# A nanobody against a Sphingomonas toxin

The target, a toxin from Sphingomonas: MARYRLSRAAGADLVDLYLFGVEQFGTVQADRYAAGLEACFAMLADNPNLAREREQLRQRPRAFRYKAHLIFCQAEADGIPVLRIRHGREDWLTDD

The starting nanobody, numbered sequentially along its chain: QVQLVESGGGLVQAGGSLRLSCAASGLTGSPILSGWFRQAPGKEREFVAAIISGGLTIYADSVKGRFTISRDNSKNTQYLQMNSLKPEDTAVYYCAADPSRRRRRSSSGLYWGQGTQVTVSS

Here is the predicted structure of the unmutated complex.
Amino acid sequence: MARYRLSRAAGADLVDLYLFGVEQFGTVQADRYAAGLEACFAMLADNPNLAREREQLRQRPRAFRYKAHLIFCQAEADGIPVLRIRHGREDWLTDD
Amino acid sequence: QVQLVESGGGLVQAGGSLRLSCAASGLTGSPILSGWFRQAPGKEREFVAAIISGGLTIYADSVKGRFTISRDNSKNTQYLQMNSLKPEDTAVYYCAADPSRRRRRSSSGLYWGQGTQVTVSS
């Protein structure tokens, strides 16, 4: 069964978004959001094609939207590396 | 004053194990986030592991399956159990925490320890 992995940058992104969420919405909402993101990583590991390939980027990462964020990842034979987690307002590379 | 003090670093052979501890003082409750970062010579500080208030654990891919973060709230202490150590794990390890009772601007909510050296020989 395929597994997800968080890059060093994606791990830091998750920490940052969690702390921001606690400040803005409180711990209960931030915990739910982080758990929802983790569930998305697991789902993408099982179904990598749910994340659309972004041809305009040099490494052609895949992207999947979870609420206010985009999950950038790749598909590999032994799992799915999550590369970045970016706020949707900051991701001008998404399909329109 | 929140103060974090790391311990448990040292020299270990590749394949060995170390357990890092980070004792917190000045906290008035469980932190919303507890984490570990590391910095190797000539490199930027990088994320290693975190545990959030809801219990979710987060690991960088380079350590997942080898390192385990945990927290003992009764002792205000967080731990990093490091197994199957590799030479590339050599770094200064920093503990971090965000106390739920302190409010800061969003640019930084983390308190940091002074760091503990971990050296893995081949």

Every structure and every shift in binding described here came from computation, and none was measured.

## CDR2 and the target's helical face

Variant Gly54Ala behaved in the model as a compromised binder. In the starting design, Gly54 of CDR2 made a backbone hydrogen bond to the target's Asp31. With alanine there, the binder could not be placed on the target with confidence, so there were no new contacts to compare. A methyl group can crowd a close approach or restrict a loop's backbone, but whether it did either here was unclear. The starting design remained the incumbent, the best design so far.

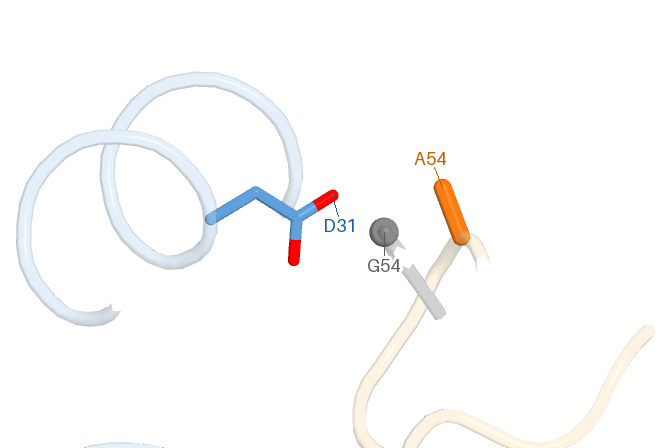
Gly54Ala near the target's Asp31, with the variant laid onto the earlier design's pose and, as in all close-ups, the old side chain gray, the new one orange and target residues blue. In every panel, a dashed line is a polar contact in that particular model; the discussion ignores those that don't recur across predictions.

Per the model, Ser53Trp probably lowered affinity for the target by a large margin. Ser53, also in CDR2, had formed hydrogen bonds with the target's Tyr18 and Asp31, and the tryptophan variant had no reliable pose. A serine can tuck between polar partners where a large indole ring cannot, so lack of room was a plausible cause. The change was dropped.

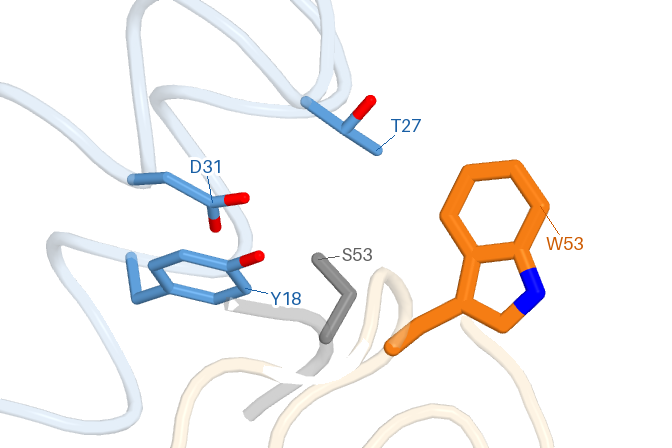
Ser53Trp beside the target's Tyr18, Thr27 and Asp31.

With Leu56Met and Arg104Ser together, the binder was expected to bind more tightly. In CDR2, Met56 rested on the target's Ala34 and Glu38, just as the leucine had. In CDR3, both the arginine and the serine at position 104 only grazed the target's Glu23. Methionine is unbranched and flexible, and it may have settled more comfortably against the helix. However, the contacts did not explain the gain, and neither change was tested alone, so neither could take the credit. Both were carried forward in the new incumbent.

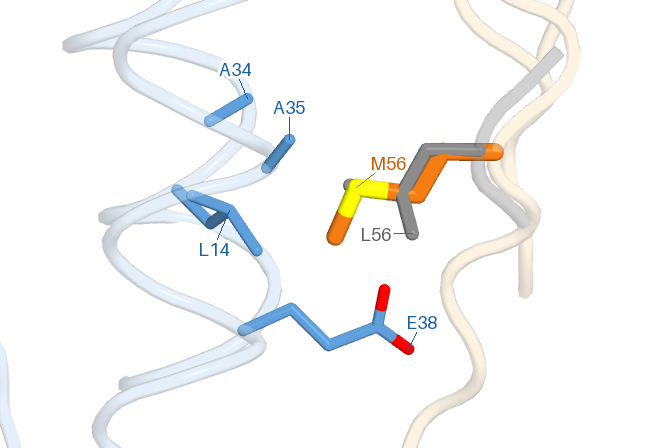
Leu56Met with the target's Leu14, Ala34, Ala35 and Glu38.

## CDR1 and CDR2 around the target's Tyr18

Ile32Val was flagged as probably neutral for predicted affinity. Ile32 of CDR1 lay against the target's Val22, and valine kept that contact. Both side chains are hydrophobic and branch at the beta carbon, so the extra methyl group of isoleucine seemed to contribute little. The incumbent kept Ile32.

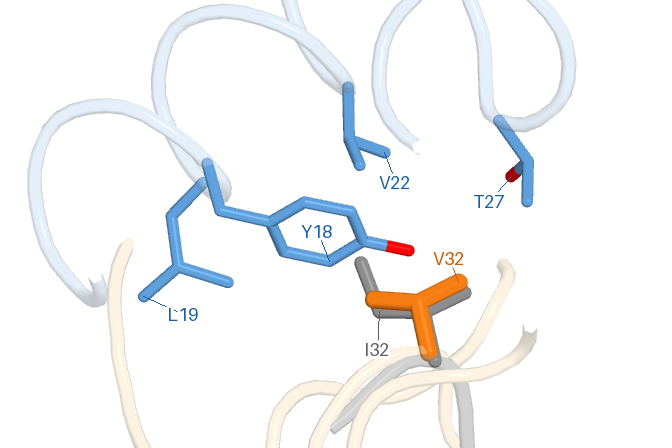
Ile32Val among the target's Tyr18, Leu19, Val22 and Thr27.

If Ile52Val and Ser53Met were made together in CDR2, the model predicted, the binder would bind the target worse. Val52 still packed against the target's Tyr18, as the isoleucine had. Ser53 had held Tyr18 through both backbone and side-chain hydrogen bonds and had also bonded to the target's Asp31, whereas Met53 merely brushed Tyr18 and Thr27. Farther away, the binder's Leu110 lost contact with the target's Leu19. A long side chain at position 53 may have pushed the loop off its partners, in keeping with the tryptophan result, but a cost from the shorter valine could not be excluded. Neither change was kept.

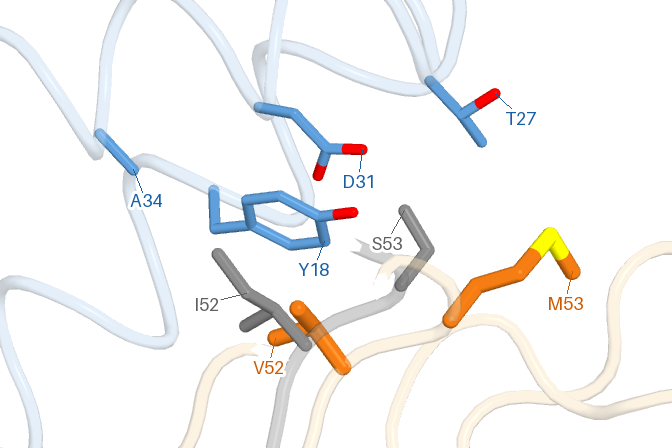
Ile52Val and Ser53Met with the target's Tyr18, Thr27, Asp31 and Ala34.

Variant Leu33Phe was modelled as a weaker binder than the incumbent. Leu33 of CDR1 sat on a hydrophobic patch formed by the target's Val15 and Leu19, and phenylalanine reached the same residues. Yet the binder's Asp98 and Leu110, both in CDR3, no longer packed on Leu19. The rigid ring may have kept its own contacts at its neighbors' expense, which is a good reason to look beyond the changed residue. Leucine stayed.

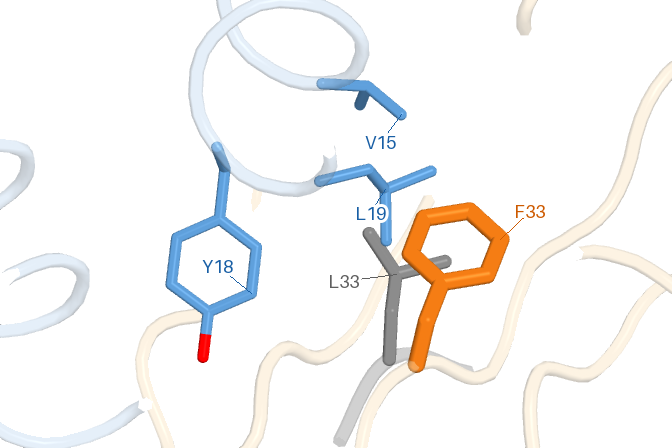
Leu33Phe against the target's Val15, Tyr18 and Leu19.

According to the model, Leu33Val probably reduced affinity. Valine retained leucine's contacts with the target's Val15 and Leu19 and also touched Tyr18, so the contacts alone did not account for the loss. With both a larger and a smaller hydrophobic residue faring worse, the site appeared to suit leucine's particular length and shape. The incumbent was unchanged.

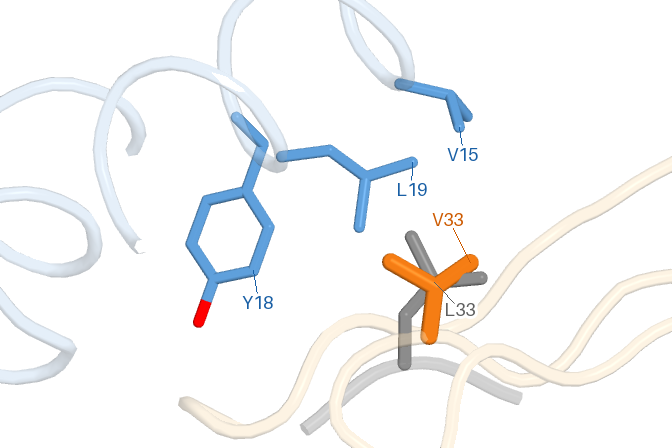
Leu33Val against the target's Val15, Tyr18 and Leu19.

With Gly54Ser, tighter binding was expected. The glycine's backbone hydrogen bond to the target's Asp31 gave way to packing of Ser54 against the same residue. Since alanine had fared poorly here, simply adding a side chain was unlikely to be the explanation. A small polar group may suit the neighborhood of a carboxylate better than a bare methyl does, although no hydrogen bond from the serine appeared, and alanine had been tried in an earlier design. Ser54 joined the incumbent.

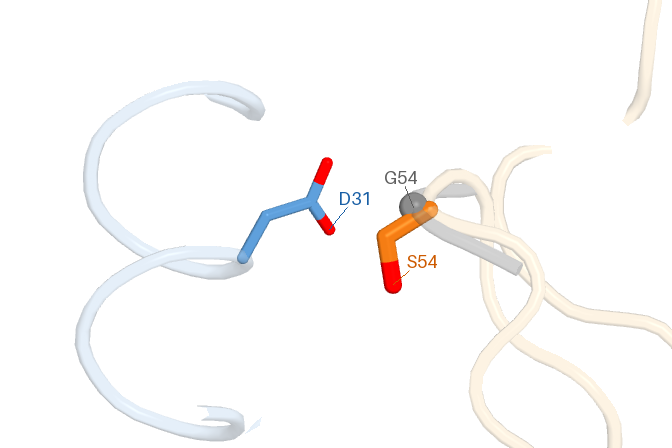
Gly54Ser next to the target's Asp31.

Leu33Val, now made in the incumbent carrying Ser54, drew a flag for a possible large loss of predicted affinity. Where leucine had packed on the target's Val15 and Leu19, the valine variant this time gave no trustworthy pose. The direction matched the earlier attempt, strengthening the inference that valine filled this site poorly, though nothing in the contacts showed why the penalty had grown. Leu33 was retained.

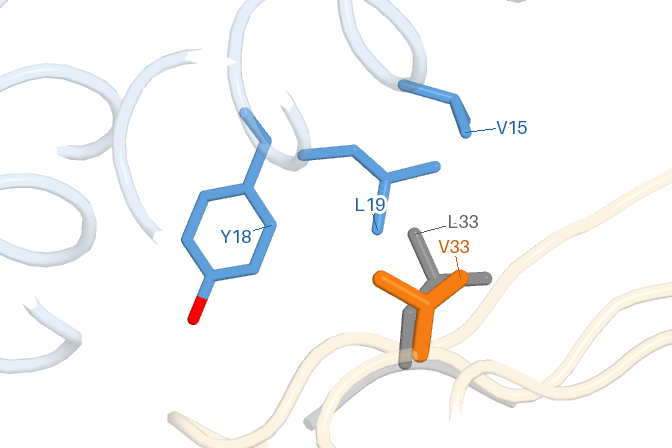
Leu33Val in the design carrying Ser54, with the target's Val15, Tyr18 and Leu19.

If Ile52Asp was made, the binder was predicted to bind the target far worse. Ile52 had offered a hydrophobic surface to the target's Tyr18, and with aspartate the model could not settle on a placement. Burying a carboxylate beside an aromatic ring costs favorable interactions with water, and the target's Asp31 nearby could have added repulsion. Either effect would fit the result, and the change was discarded.

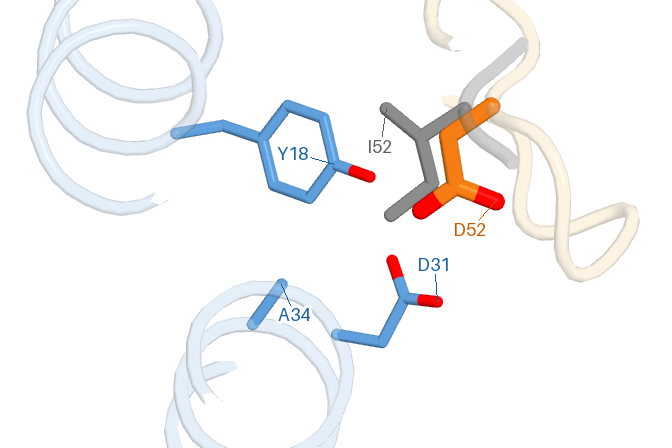
Ile52Asp, with the variant laid onto the earlier design's pose, near the target's Tyr18, Asp31 and Ala34.

## CDR3 and the flanks of the interface

Variant Ser107Ile behaved as an improved binder in the prediction. Ser107 of CDR3 had made no consistent contact with the target. Isoleucine packed on the target's Val15 and Asp16, and its backbone formed a hydrogen bond with Asp16. It seemed to extend the binder's cover of the hydrophobic patch while bringing the loop's main chain within bonding distance.

The rest of the interface shifted as well. The binder's Ile32 and Leu33 lost their packing on the target's Leu19, and its Ser53 now bonded to the target's Tyr18 through the backbone instead of the side chain. The new CDR3 contacts apparently outweighed any cost, and this variant became the incumbent.

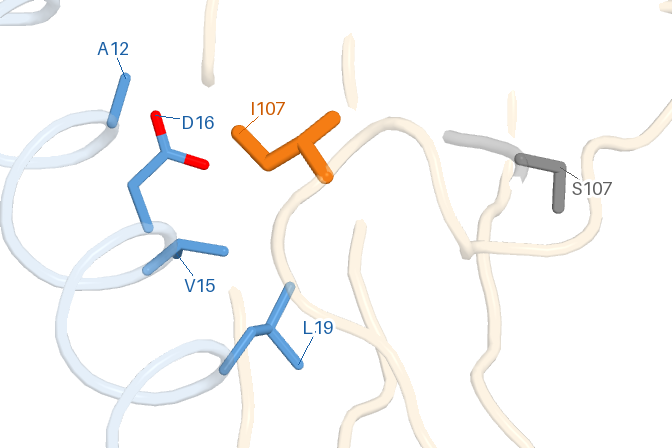
Ser107Ile, with the old binder laid onto the new pose, beside the target's Ala12, Val15, Asp16 and Leu19.

In the model, Tyr59His probably did not alter affinity. At the end of CDR2, tyrosine and histidine alike made only glancing contact with the target's Leu6. The binder's Leu33 and Asp98 picked up packing on the target's Leu19, without a discernible benefit. Exchanging one polar ring for another at so peripheral a position seemed to matter little, and Tyr59 stayed.

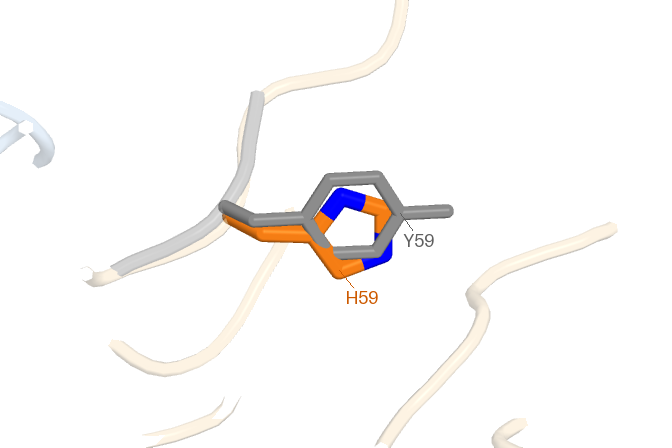
Tyr59His, with no target residue close enough to be drawn.

With Ile32Phe and Tyr59Leu, the binder was expected to bind less tightly. Phe32 kept isoleucine's contact with the target's Val22 and reached on to Thr27, while Leu59, like the tyrosine, hardly met the target's Leu6. The binder's Leu33 gained packing on the target's Tyr18 and Leu19, and its Ser53 switched back to a side-chain bond with Tyr18. These contacts offered no clear reason for the loss. The bulky ring might have displaced CDR1, or leucine might have supported CDR2 less well, and the pairing left the two possibilities unresolved. Both changes were set aside.

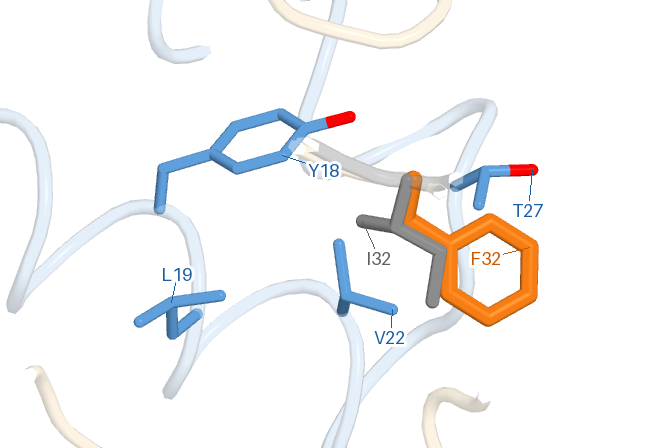
Ile32Phe among the target's Tyr18, Leu19, Val22 and Thr27.

Ile32Gly was flagged for a possible loss of predicted affinity. Removing the side chain gave up the packing on the target's Val22, and the glycine backbone instead formed a hydrogen bond with the target's Tyr18. The binder's Leu33 again gained Tyr18 and Leu19, and its Ser53 again traded the backbone bond for a side-chain bond. Because valine had been tolerated here, the likely cost was the missing hydrophobic contact, perhaps together with a floppier loop. The incumbent kept its isoleucine.

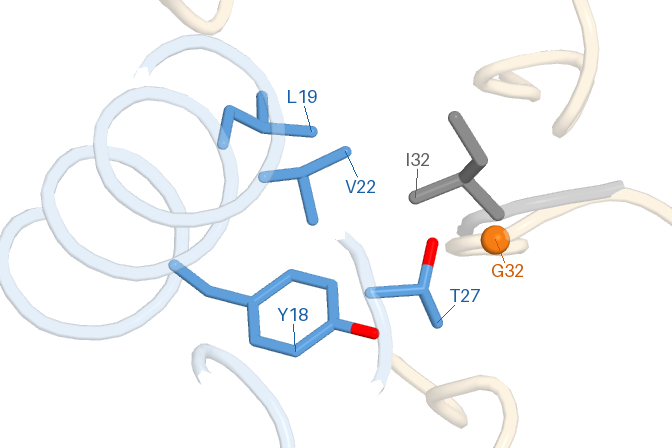
Ile32Gly among the target's Tyr18, Leu19, Val22 and Thr27.

## Small polar residues in CDR3 and CDR2

If Ser104Asn was made, the model expected the binder to bind about equally well. Ser104 of CDR3 skimmed the target's Leu19 and Glu23, and asparagine skimmed only Glu23. Neither engaged the target firmly, as would be expected of a position facing mostly solvent. The serine remained.

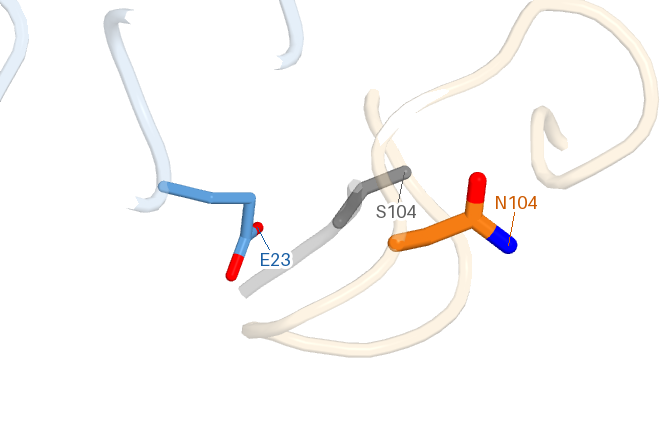
Ser104Asn near the target's Glu23.

Variant Ser104Lys behaved in the calculation as a binder roughly equivalent to the incumbent. Lysine gave up the serine's faint contacts and found no steady partner, while the binder's neighboring Arg105 came to rest on the target's Leu19. A positive charge near the target's Glu23 might have been expected to form a salt bridge, but none appeared. Position 104 seemed tolerant of different polar residues, and the change was not adopted.

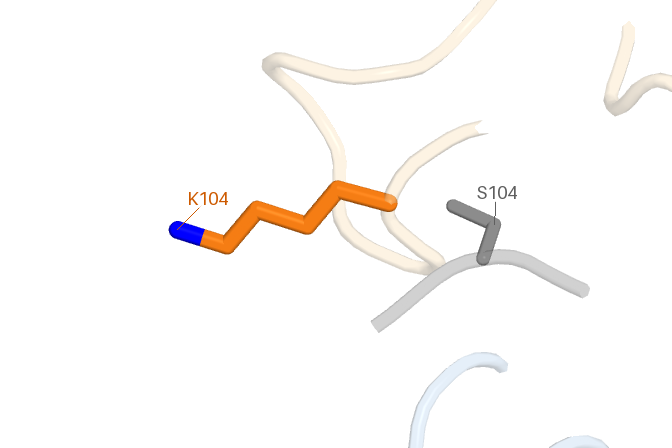
Ser104Lys, with the old binder laid onto the new pose and no target residue close enough to be drawn.

Per the model, Ser53Ala probably left affinity about where it was. In this incumbent, Ser53 bonded to the target's Tyr18 through its backbone, and alanine preserved that bond. The binder's Leu33 and Asp98 also gained packing on the target's Leu19. Set beside the tryptophan and methionine variants, this suggested that small size mattered more than the hydroxyl, at least once Ile107 was present. The incumbent kept Ser53.

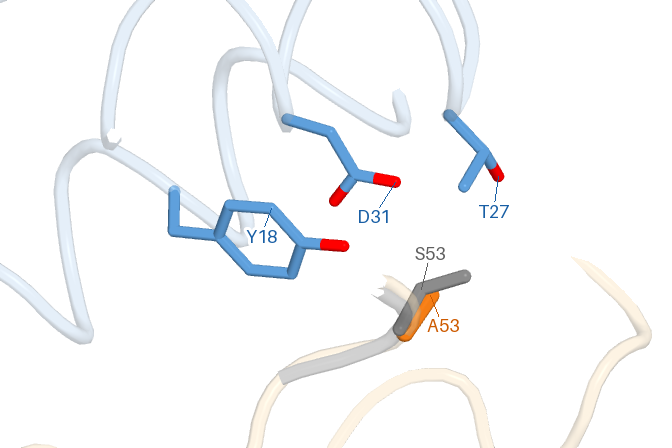
Ser53Ala beside the target's Tyr18, Thr27 and Asp31.

With Ser106Ile, weaker binding was expected. Serine and isoleucine at this CDR3 position both had only slight contact with the target's Asp16 and Leu19, and the binder's Leu33 regained packing on Leu19. The contacts did not explain the decline. Unlike Ile107 next door, this isoleucine found no surface to pack against, so it may have been left exposed or have disturbed the loop's shape. It was not carried forward.

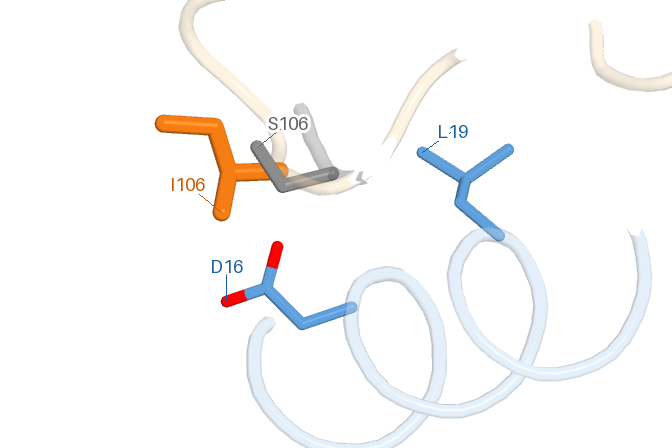
Ser106Ile near the target's Asp16 and Leu19.

## The interface as a whole

The best design overall carried Gly54Ser, Leu56Met, Arg104Ser and Ser107Ile. It was predicted to bind far better than the starting nanobody, and its interface was modelled with confidence.

Its sequence: QVQLVESGGGLVQAGGSLRLSCAASGLTGSPILSGWFRQAPGKEREFVAAIISSGMTIYADSVKGRFTISRDNSKNTQYLQMNSLKPEDTAVYYCAADPSRRRSRSISGLYWGQGTQVTVSS

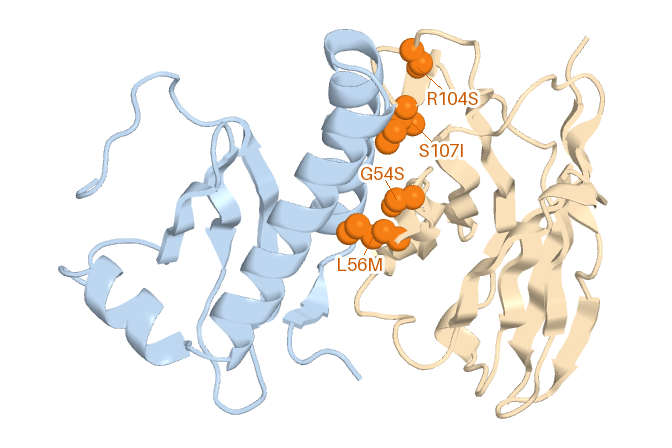
The final complex, with the target pale blue, the binder pale orange and the side chains that differ from the start shown as orange spheres.

The predictions favored a binder that covered the target's helix from Gly11 to Val22 with well-fitted hydrophobic side chains. The binder's Phe47 lay on Gly11, Ala12 and Val15, its Ile58 on Leu14, and its Leu110 on Leu19. Among the positions varied along this helix, the model preferred leucine at 33 over Val15, isoleucine or valine at 32 against Val22, and isoleucine at 52 against Tyr18. It also favored isoleucine at 107, which packed on Val15 and Asp16 and added a backbone hydrogen bond.

Around the target's Tyr18 and Asp31, the predictions favored small residues in CDR2: serine or alanine at 53, and serine at 54. Methionine at 56 suited the target's Ala34 and Glu38, although its benefit was never separated from that of Ser104. Elsewhere, the binder's Glu46 and Asp61 formed salt bridges with the target's Arg8 and Arg5 respectively, and Asp61 also paired backbone to backbone with the target's Leu6. The binder's Ala60 packed on the target's Arg8, and its Arg105 on Glu23. None of these positions was varied, so their importance could only be inferred from the structure.

The predictions argued against bulk at binder position 53, a negative charge at 52, alanine at 54, phenylalanine or valine at 33, glycine at 32 and isoleucine at 106. Histidine at 59 and asparagine or lysine at 104 were tolerated but brought no expected gain. Added hydrophobic bulk was favored only where the target offered a matching surface and room to reach it.